Interviewer: The target is a LytR/AlgR-family response regulator transcription factor from Arcicella, possibly a single domain of it. Its sequence: MKNQKDSEREIVNVGVDKIEVSDIVMLQATINYTIIYMNNGKQYLSAKTIKSYETLCKKESFLRIHRSYIINSEYLTDYSFVNSYVILSNTMKASISRRCRNQFKMYYVQRKKRMATQK
The binder is a nanobody of 124 residues, numbered sequentially along the chain. The starting design: QVQLVESGGGLVQTGDSLRLSCAASGRMSNVIFLGWFRQAPGKERELVAAINTRTGSPYYADFAKGRFTISRDNAKNMLYLRMSSLKPEDTAVYYCAAIEMTIGRTGIIITEYWGQGTQVTVSS

Computed backbone of the complex, before any changes:
Amino acid sequence: MKNQKDSEREIVNVGVDKIEVSDIVMLQATINYTIIYMNNGKQYLSAKTIKSYETLCKKESFLRIHRSYIINSEYLTDYSFVNSYVILSNTMKASISRRCRNQFKMYYVQRKKRMATQK
Amino acid sequence: QVQLVESGGGLVQTGDSLRLSCAASGRMSNVIFLGWFRQAPGKERELVAAINTRTGSPYYADFAKGRFTISRDNAKNMLYLRMSSLKPEDTAVYYCAAIEMTIGRTGIIITEYWGQGTQVTVSS
């Protein structure tokens, strides 16, 4: 269930479509466009590069984990340390770059501590 | 695999309209977008417009908004781009593309299928 207040909603324009930032599961770069994956299973295609979406990482939940991936950690369900990827709530996988590996591991340990104290 | 064949390009004058067609064939089940890209001499290939194959929702690059219309005939597997108010800067090879998504071991694999391209030349 969604717990957001109206004042906390943020919108990103993708062409003529307006999408809620909180509904974004992840963004994936290709060479000349970006694919945006939503929690309802829809995808949006944008002519903008993933760099143009890095401002989302100012939000606590959004993490750039690869040159090709920005993920929303609110949808993070699992992490493979051995194979360096995450699993998101829509069962999608995203690779963690070598440069981000140690930082993400530290983040994930702290996230698990927060989840354990919140039960 | 997906095969794509474009047609409808040509030489036109500034202000003219032109309609491009793309016949798509092959296995389309994992294709999430059908679209048009263009490449002018000395420039990188860029997205013009695309349709989500599951929702029918179109996307347009900023330069295409208001001038270009993308559409699809699902029954015939045809993709169209109607271009109006053409400008010399629209001169390019236009490519039909299919964007396939599959789940790989560590991430999402995007596979792009391309047609051979059709030349559009807009004279001043």
Where does the binder sit?

Designer: Mostly across strands of the target, with loops at the edge. The binder's Phe33, in CDR1, packs on the target's Ile35, Gln43, Tyr44 and Leu45. Tyr59, in CDR2, covers Val14, Gly15 and the stretch from Leu45 to Ala47. CDR3 runs along the target's Met26, Gln28, Tyr37 and Met92 and pairs with Ser95, while its Ile99 and Glu112 reach Tyr33 in a target loop. Everything here is computed, both the structures and the rises, falls and ties in binding; none of it is measured.

Interviewer: Begin in CDR3, with arginine swapped for glutamate. Does the R105E variant bind the target less or more avidly than the incumbent, here the starting design?

Designer: About equally avidly, by prediction, so the starting design remains the incumbent. Arg105 touches the target only through its backbone, which hydrogen-bonds to the target's Lys93, and Glu105 keeps that bond. The binder's Lys65 loses its packing on the target's Gly15. The side chain at 105 makes no listed contact before or after, which probably explains why reversing its charge matters so little.

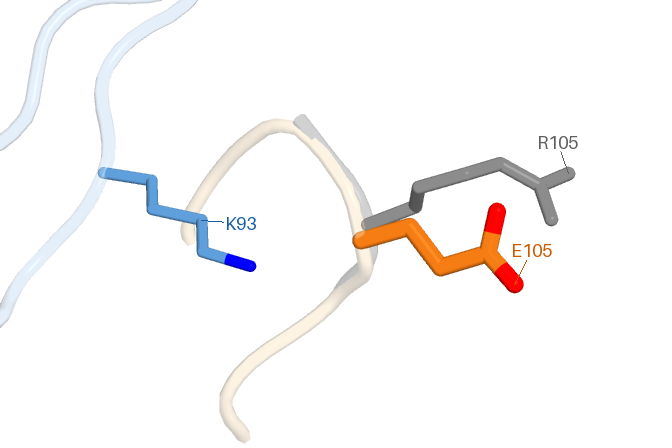
Close-up of R105E near the target's Lys93, with the old side chain gray, the new one orange and the target blue. Each close-up shows one of several predicted models, with close polar atoms joined by dashes; some don't hold up in repeat predictions, and the text doesn't count them.

Interviewer: Move to CDR1. Comment on whether F33R favours or disfavours binding to the target.

Designer: It is predicted to disfavour binding, and strongly; the substitution is dropped. Phe33 lies against the target's Ile35, Gln43, Tyr44 and Leu45. With Arg33, the model no longer settles on a binding arrangement it can trust, so there are no new contacts to read. A likely reason is that a charged side chain suits this largely nonpolar patch poorly.

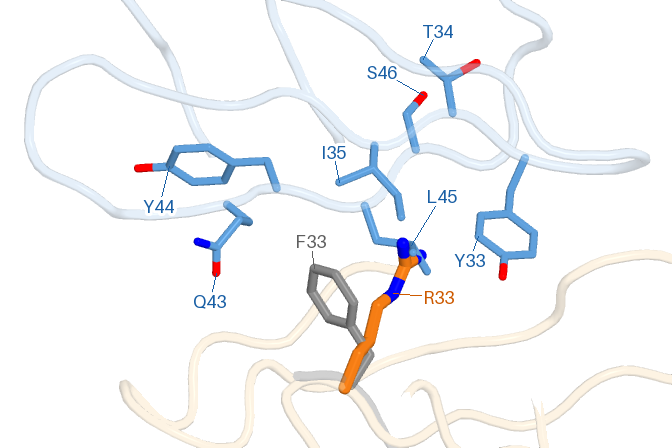
Close-up of F33R, the variant laid onto the earlier design's pose, beside target residues including Ile35, Tyr44 and Leu45.

Interviewer: Histidine keeps a ring at that position. Is binding impaired by F33H?

Designer: Yes, severely impaired in the prediction, and the incumbent stands. Phe33's packing on the same four target residues has no reliable replacement, because the modelled complex is again uncertain. Histidine is aromatic but smaller and more polar than phenylalanine, so a ring alone seems not to be enough here.

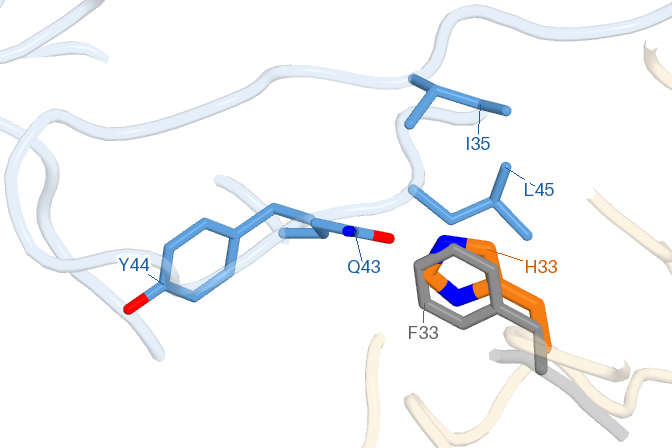
Close-up of F33H beside the target's Ile35, Gln43, Tyr44 and Leu45.

Interviewer: In CDR2, if I introduce Y59W, does binding go down?

Designer: Yes, it drops a long way in the prediction, so Tyr59 stays. Tyr59 packs on the target's Val14, Gly15, Leu45, Ser46 and Ala47, and its side chain hydrogen-bonds to the backbone of Ala47. The Trp59 variant gives no dependable pose. Tryptophan is bulkier, and it may simply be too large for the space tyrosine fills.

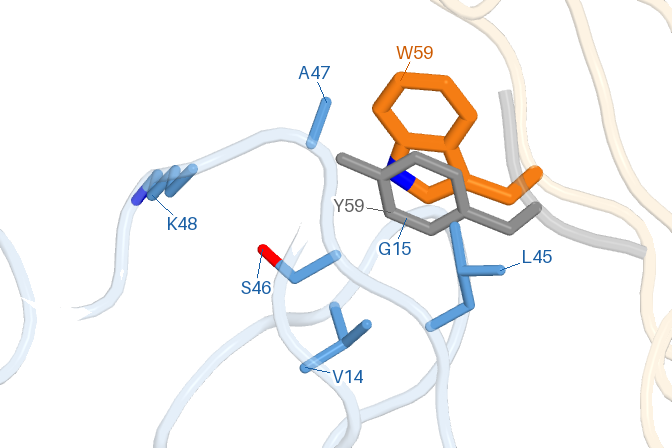
Close-up of Y59W beside target residues including Val14, Leu45 and Ala47.

Interviewer: Back in CDR3, does M101I weaken the interaction between the binder and the target?

Designer: No, the interaction is predicted to tighten, and M101I becomes part of the incumbent. Met101 packs on the target's Tyr37; Ile101 packs on Ile35 instead. The whole pose shifts as well. The binder's Ser57 gains a hydrogen bond to the target's Asp17, and Ile103 now packs on Tyr37. Against that, Phe33 loses Ile35, Lys65 loses Gly15, and Arg105 loses its backbone bond to Lys93. A nonpolar side chain suits this spot either way, but with contacts both won and lost, they don't clearly explain the gain.

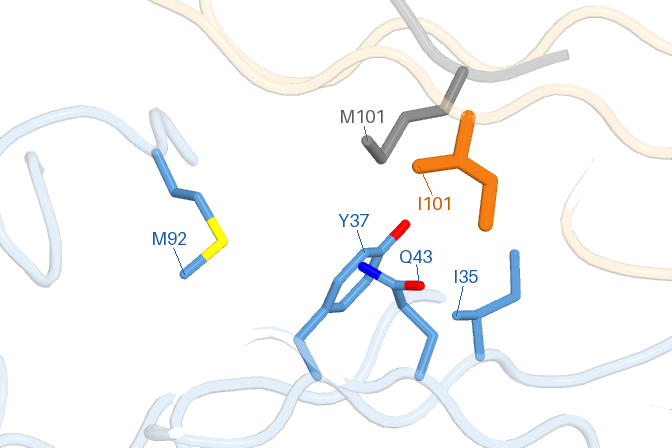
Close-up of M101I beside the target's Ile35, Tyr37, Gln43 and Met92.

Interviewer: With Ile101 in place, return to CDR2. Does the Y59L variant bind less or more avidly than the incumbent?

Designer: Less avidly, by prediction, though the fall is not among the steepest. The substitution is not kept. In this incumbent, Tyr59 also hydrogen-bonds to the target's Ser46, besides its bond to Ala47's backbone and its broad packing. Leu59 packs only on Leu45 and Ser46. Leucine is smaller and its side chain cannot hydrogen-bond, so the lost contact may account for the drop, but that is a tentative reading.

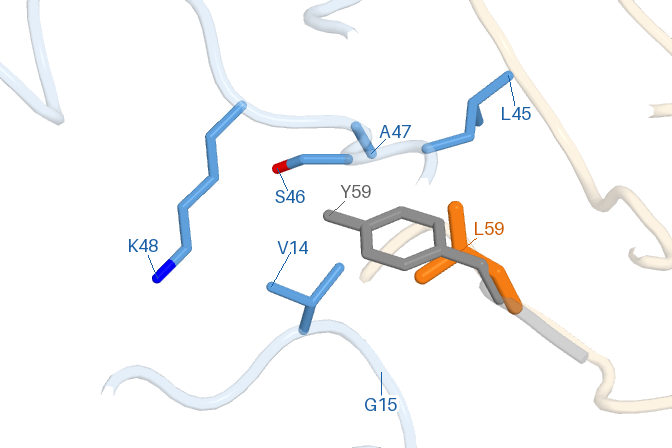
Close-up of Y59L beside target residues including Val14, Leu45, Ser46 and Ala47.

Interviewer: Now a CDR3 isoleucine becomes lysine. Comment on whether I103K favours or disfavours binding.

Designer: It is predicted to favour binding, and it joins M101I in the incumbent. Ile103 packs on the target's Tyr37. Lys103 gives that up and hydrogen-bonds to the target's Thr91. Nearby, Arg105 regains its backbone bond to Lys93, while Thr106 packs on Tyr85 and gains a backbone bond to Ser95. Thr91 is polar, so a side chain able to hydrogen-bond plausibly suits this spot better than a greasy one.

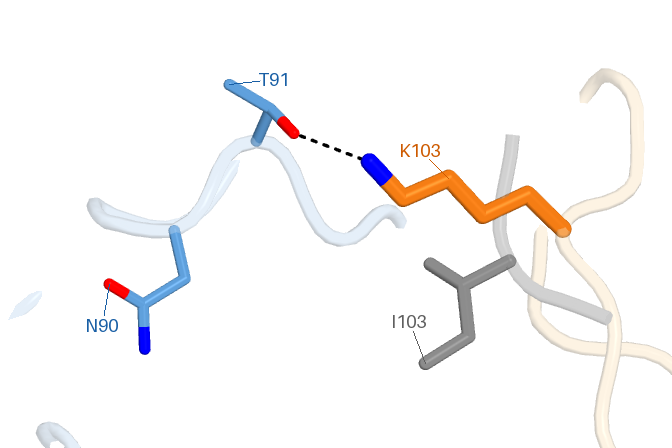
Close-up of I103K, the old binder laid onto the new pose, beside the target's Asn90 and Thr91.

Interviewer: Leucine at 33 stays nonpolar but loses the ring. Is binding impaired by F33L?

Designer: Yes, badly impaired in the prediction, so Phe33 is retained. In the current incumbent it again packs on the target's Ile35 as well as Gln43, Tyr44 and Leu45. With Leu33, the model cannot place the complex with any confidence. Being nonpolar is evidently not sufficient; the size and flat aromatic face of phenylalanine probably matter too.

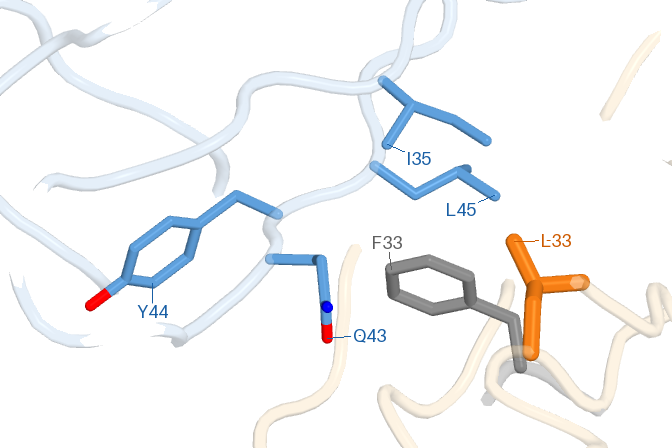
Close-up of F33L, the variant laid onto the earlier design's pose, beside the target's Ile35, Gln43, Tyr44 and Leu45.

Interviewer: And if I introduce Y59M, a longer nonpolar side chain than leucine, does binding go down?

Designer: No, it holds about steady in the prediction, and the incumbent is unchanged. That is surprising on contacts alone. Tyr59's broad packing and its bond to Ala47's backbone disappear, and Met59 only grazes the target's Leu45. Ser57 also loses Asp17, although the binder's Ile99 gains packing on Leu45. The contacts don't explain why this costs so little when Y59L costs more.

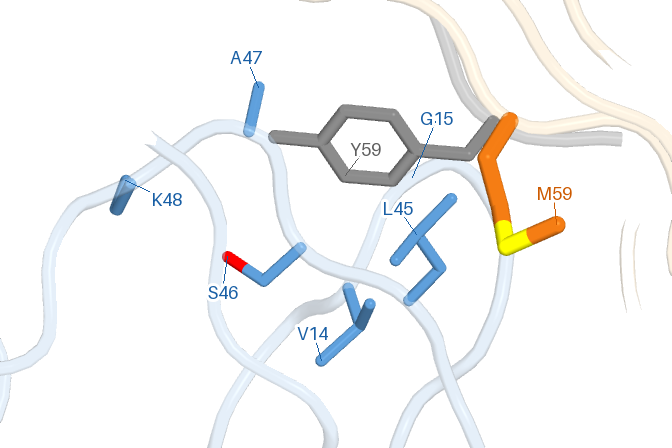
Close-up of Y59M beside target residues including Val14, Leu45, Ser46 and Ala47.

Interviewer: Does T106V weaken the interaction between the binder and the target?

Designer: Yes, it is predicted to weaken it, and the substitution is set aside. Thr106 packs on the target's Tyr85 and hydrogen-bonds to Ser95 through both its backbone and its side chain. Val106 shows none of those contacts and packs on Lys93 instead. Elsewhere, Tyr59 loses Leu45, Lys103 loses Thr91 and Ile108 loses Met26. Valine is close to threonine in size but has no hydroxyl, so the missing polar group is a reasonable suspect.

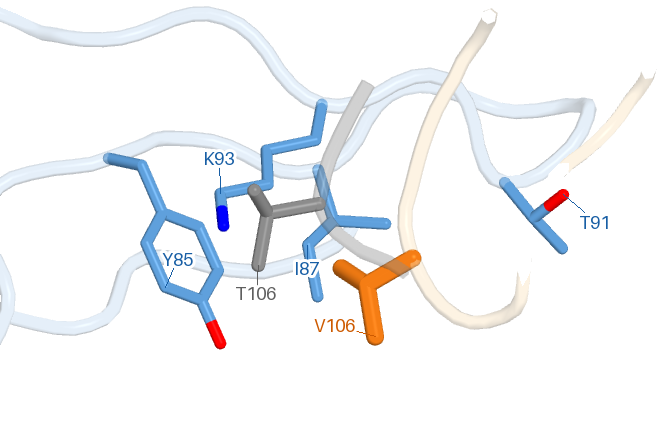
Close-up of T106V, the old binder laid onto the new pose, beside the target's Tyr85, Ile87, Thr91 and Lys93.

Interviewer: Next, a side chain is removed outright. Does the I99G variant bind less or more avidly than the incumbent?

Designer: Far less avidly, by prediction, and Ile99 remains. It packs on the target's Tyr33, at the loop edge of the site. Gly99 has no side chain to offer Tyr33, and the modelled complex loses its credible pose. The loss of that nonpolar contact probably contributes, though glycine may also loosen the CDR3 loop.

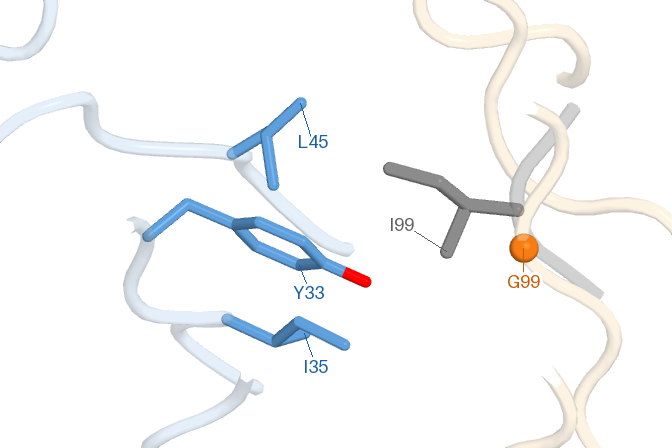
Close-up of I99G beside the target's Tyr33, Ile35 and Leu45.

Interviewer: Tyrosine is the closest relative of phenylalanine. Comment on whether F33Y favours or disfavours binding.

Designer: It is predicted to disfavour binding strongly, so the incumbent stays. Of Phe33's four packing partners on the target, Tyr33 keeps only Leu45. The binder also loses Asn52's hydrogen bond to the backbone of Gln43 and Ser57's bond to Asp17. Tyrosine adds only a hydroxyl, so a likely reading is that this patch has little room or use for a polar group there.

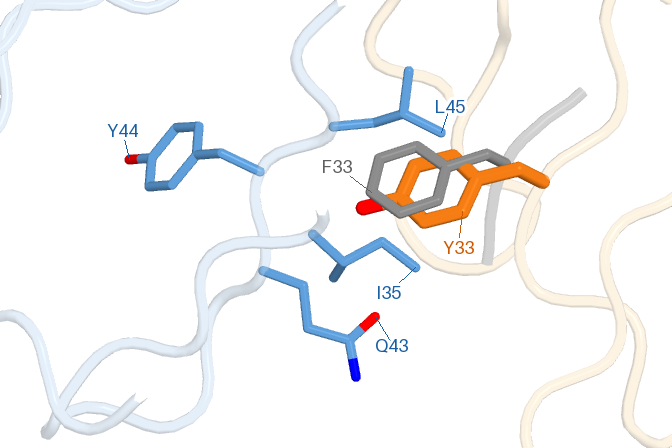
Close-up of F33Y beside the target's Ile35, Gln43, Tyr44 and Leu45.

Interviewer: In the middle of CDR3, isoleucine gives way to threonine. Is binding impaired by I108T?

Designer: Not at all; it is predicted to improve, and I108T is carried forward with M101I and I103K. Ile108 packs on the target's Met26, Gln28, Tyr37 and Met92, with backbone bonds to Gln28 and Tyr69. Thr108 keeps all of that except Tyr37, which the binder's Ile101 now packs on. It also forms two bonds with the backbone of Lys93, one from its own backbone and one from its side chain. Threonine's hydroxyl makes the second possible, a plausible source of the gain.

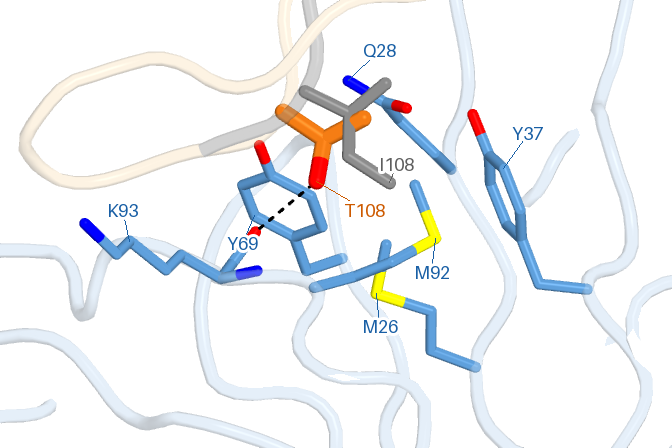
Close-up of I108T beside target residues including Met26, Gln28, Met92 and Lys93.

Interviewer: If I introduce I101D into that incumbent, does binding go down?

Designer: Yes, it drops steeply in the prediction, and Ile101 stays. Ile101 packs on the target's Ile35 and Tyr37. Asp101 trades that packing for a hydrogen bond to Tyr37. Thr106 gains a side-chain bond to Ser95, but Ile32 loses Gln43 and Thr108 loses Met26. One new bond seems not to repay placing a negative charge against a mostly nonpolar surface.

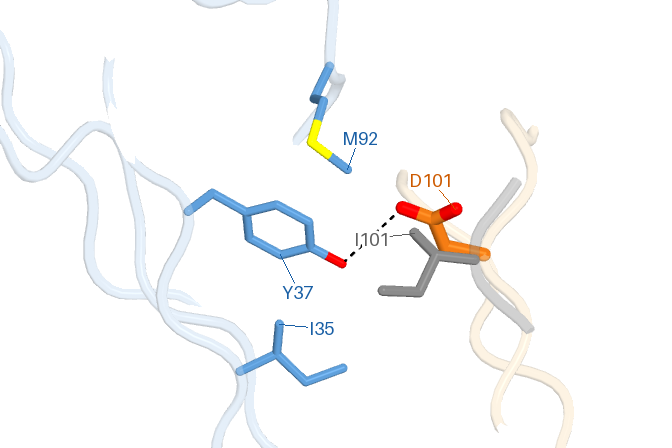
Close-up of I101D beside the target's Ile35, Tyr37 and Met92.

Interviewer: Near the end of CDR3, does E112V weaken the interaction?

Designer: Yes, the prediction is a severe weakening, so Glu112 is kept. Glu112 both packs on and hydrogen-bonds to the target's Tyr33. Val112 has only a marginal contact with it. Tyr59 also changes, gaining Tyr44 but losing Gly15, Ser46 and the bond to Ala47's backbone. Valine is shorter and cannot hydrogen-bond through its side chain, which probably accounts for part of the loss.

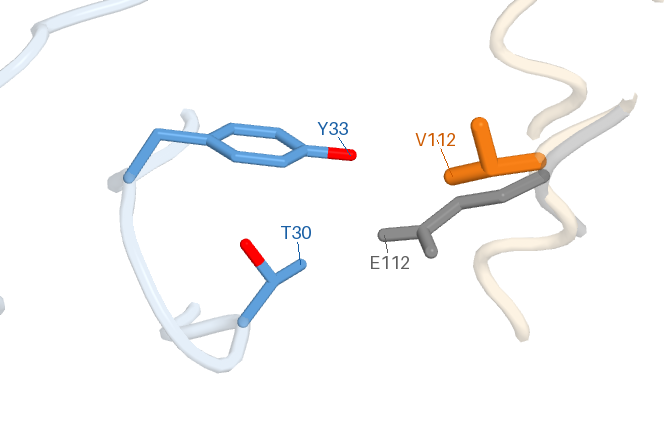
Close-up of E112V beside the target's Thr30 and Tyr33.

Interviewer: Lysine at 33, then. Does the F33K variant bind less or more avidly than the incumbent?

Designer: Much less avidly, by prediction; the incumbent stands. Phe33's packing on the target's Ile35, Gln43, Tyr44 and Leu45 gives way to a complex the model cannot place reliably. As with arginine, a positive charge is probably a poor match for this patch.

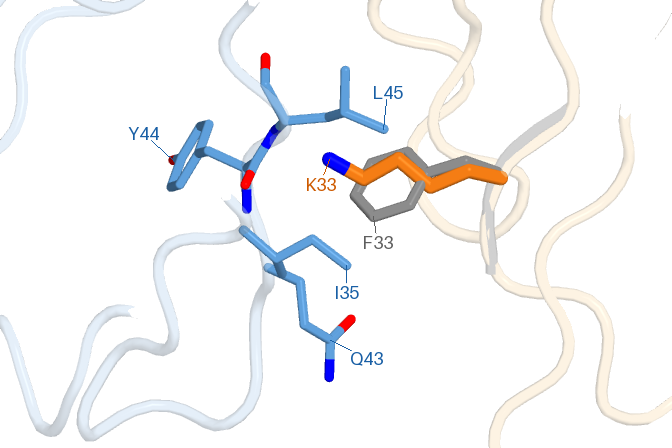
Close-up of F33K, the variant laid onto the earlier design's pose, beside the target's Ile35, Gln43, Tyr44 and Leu45.

Interviewer: Which design does that leave as the overall best?

Designer: The starting design with M101I+I103K+I108T, predicted to bind far better than the start. Its sequence: QVQLVESGGGLVQTGDSLRLSCAASGRMSNVIFLGWFRQAPGKERELVAAINTRTGSPYYADFAKGRFTISRDNAKNMLYLRMSSLKPEDTAVYYCAAIEITKGRTGTIITEYWGQGTQVTVSS

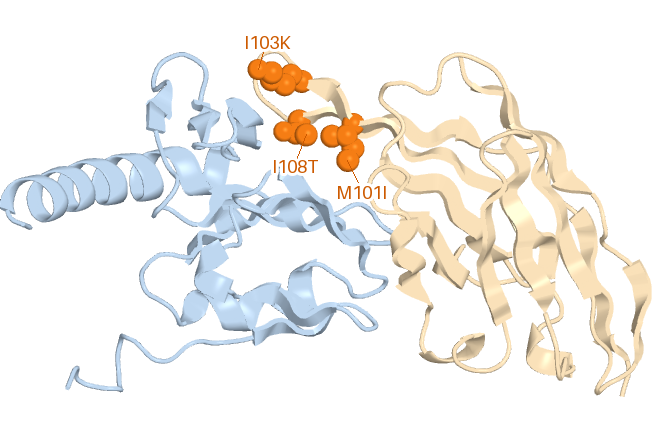
The whole final complex, target pale blue and binder pale orange, with the side chains that differ from the start, at 101, 103 and 108, as orange spheres.

Interviewer: What does this target want from a binder?

Designer: The predictions favor a phenylalanine at 33, against the target's Ile35, Tyr44 and Leu45. Arginine, lysine, histidine, leucine and tyrosine all fare far worse there, so avoid charge, added polarity or loss of the ring.

In CDR3, they favor a nonpolar side chain at 101, with isoleucine ahead of methionine and aspartate to be avoided. Ile99 should keep its side chain against Tyr33, and Glu112 its bond to that same residue. Position 103 prefers lysine, near Thr91, to isoleucine. Threonine does well at 106 and 108, where it can pack and hydrogen-bond along the strand holding Lys93 and Ser95. Each of the three gains is predicted on top of the ones before it, so none is shown to work alone.

Position 59 is less clear: tyrosine makes the most contacts, methionine ties with it, leucine is worse and tryptophan much worse. Position 105 tolerates either charge, at least in the starting design, since only its backbone reaches the target.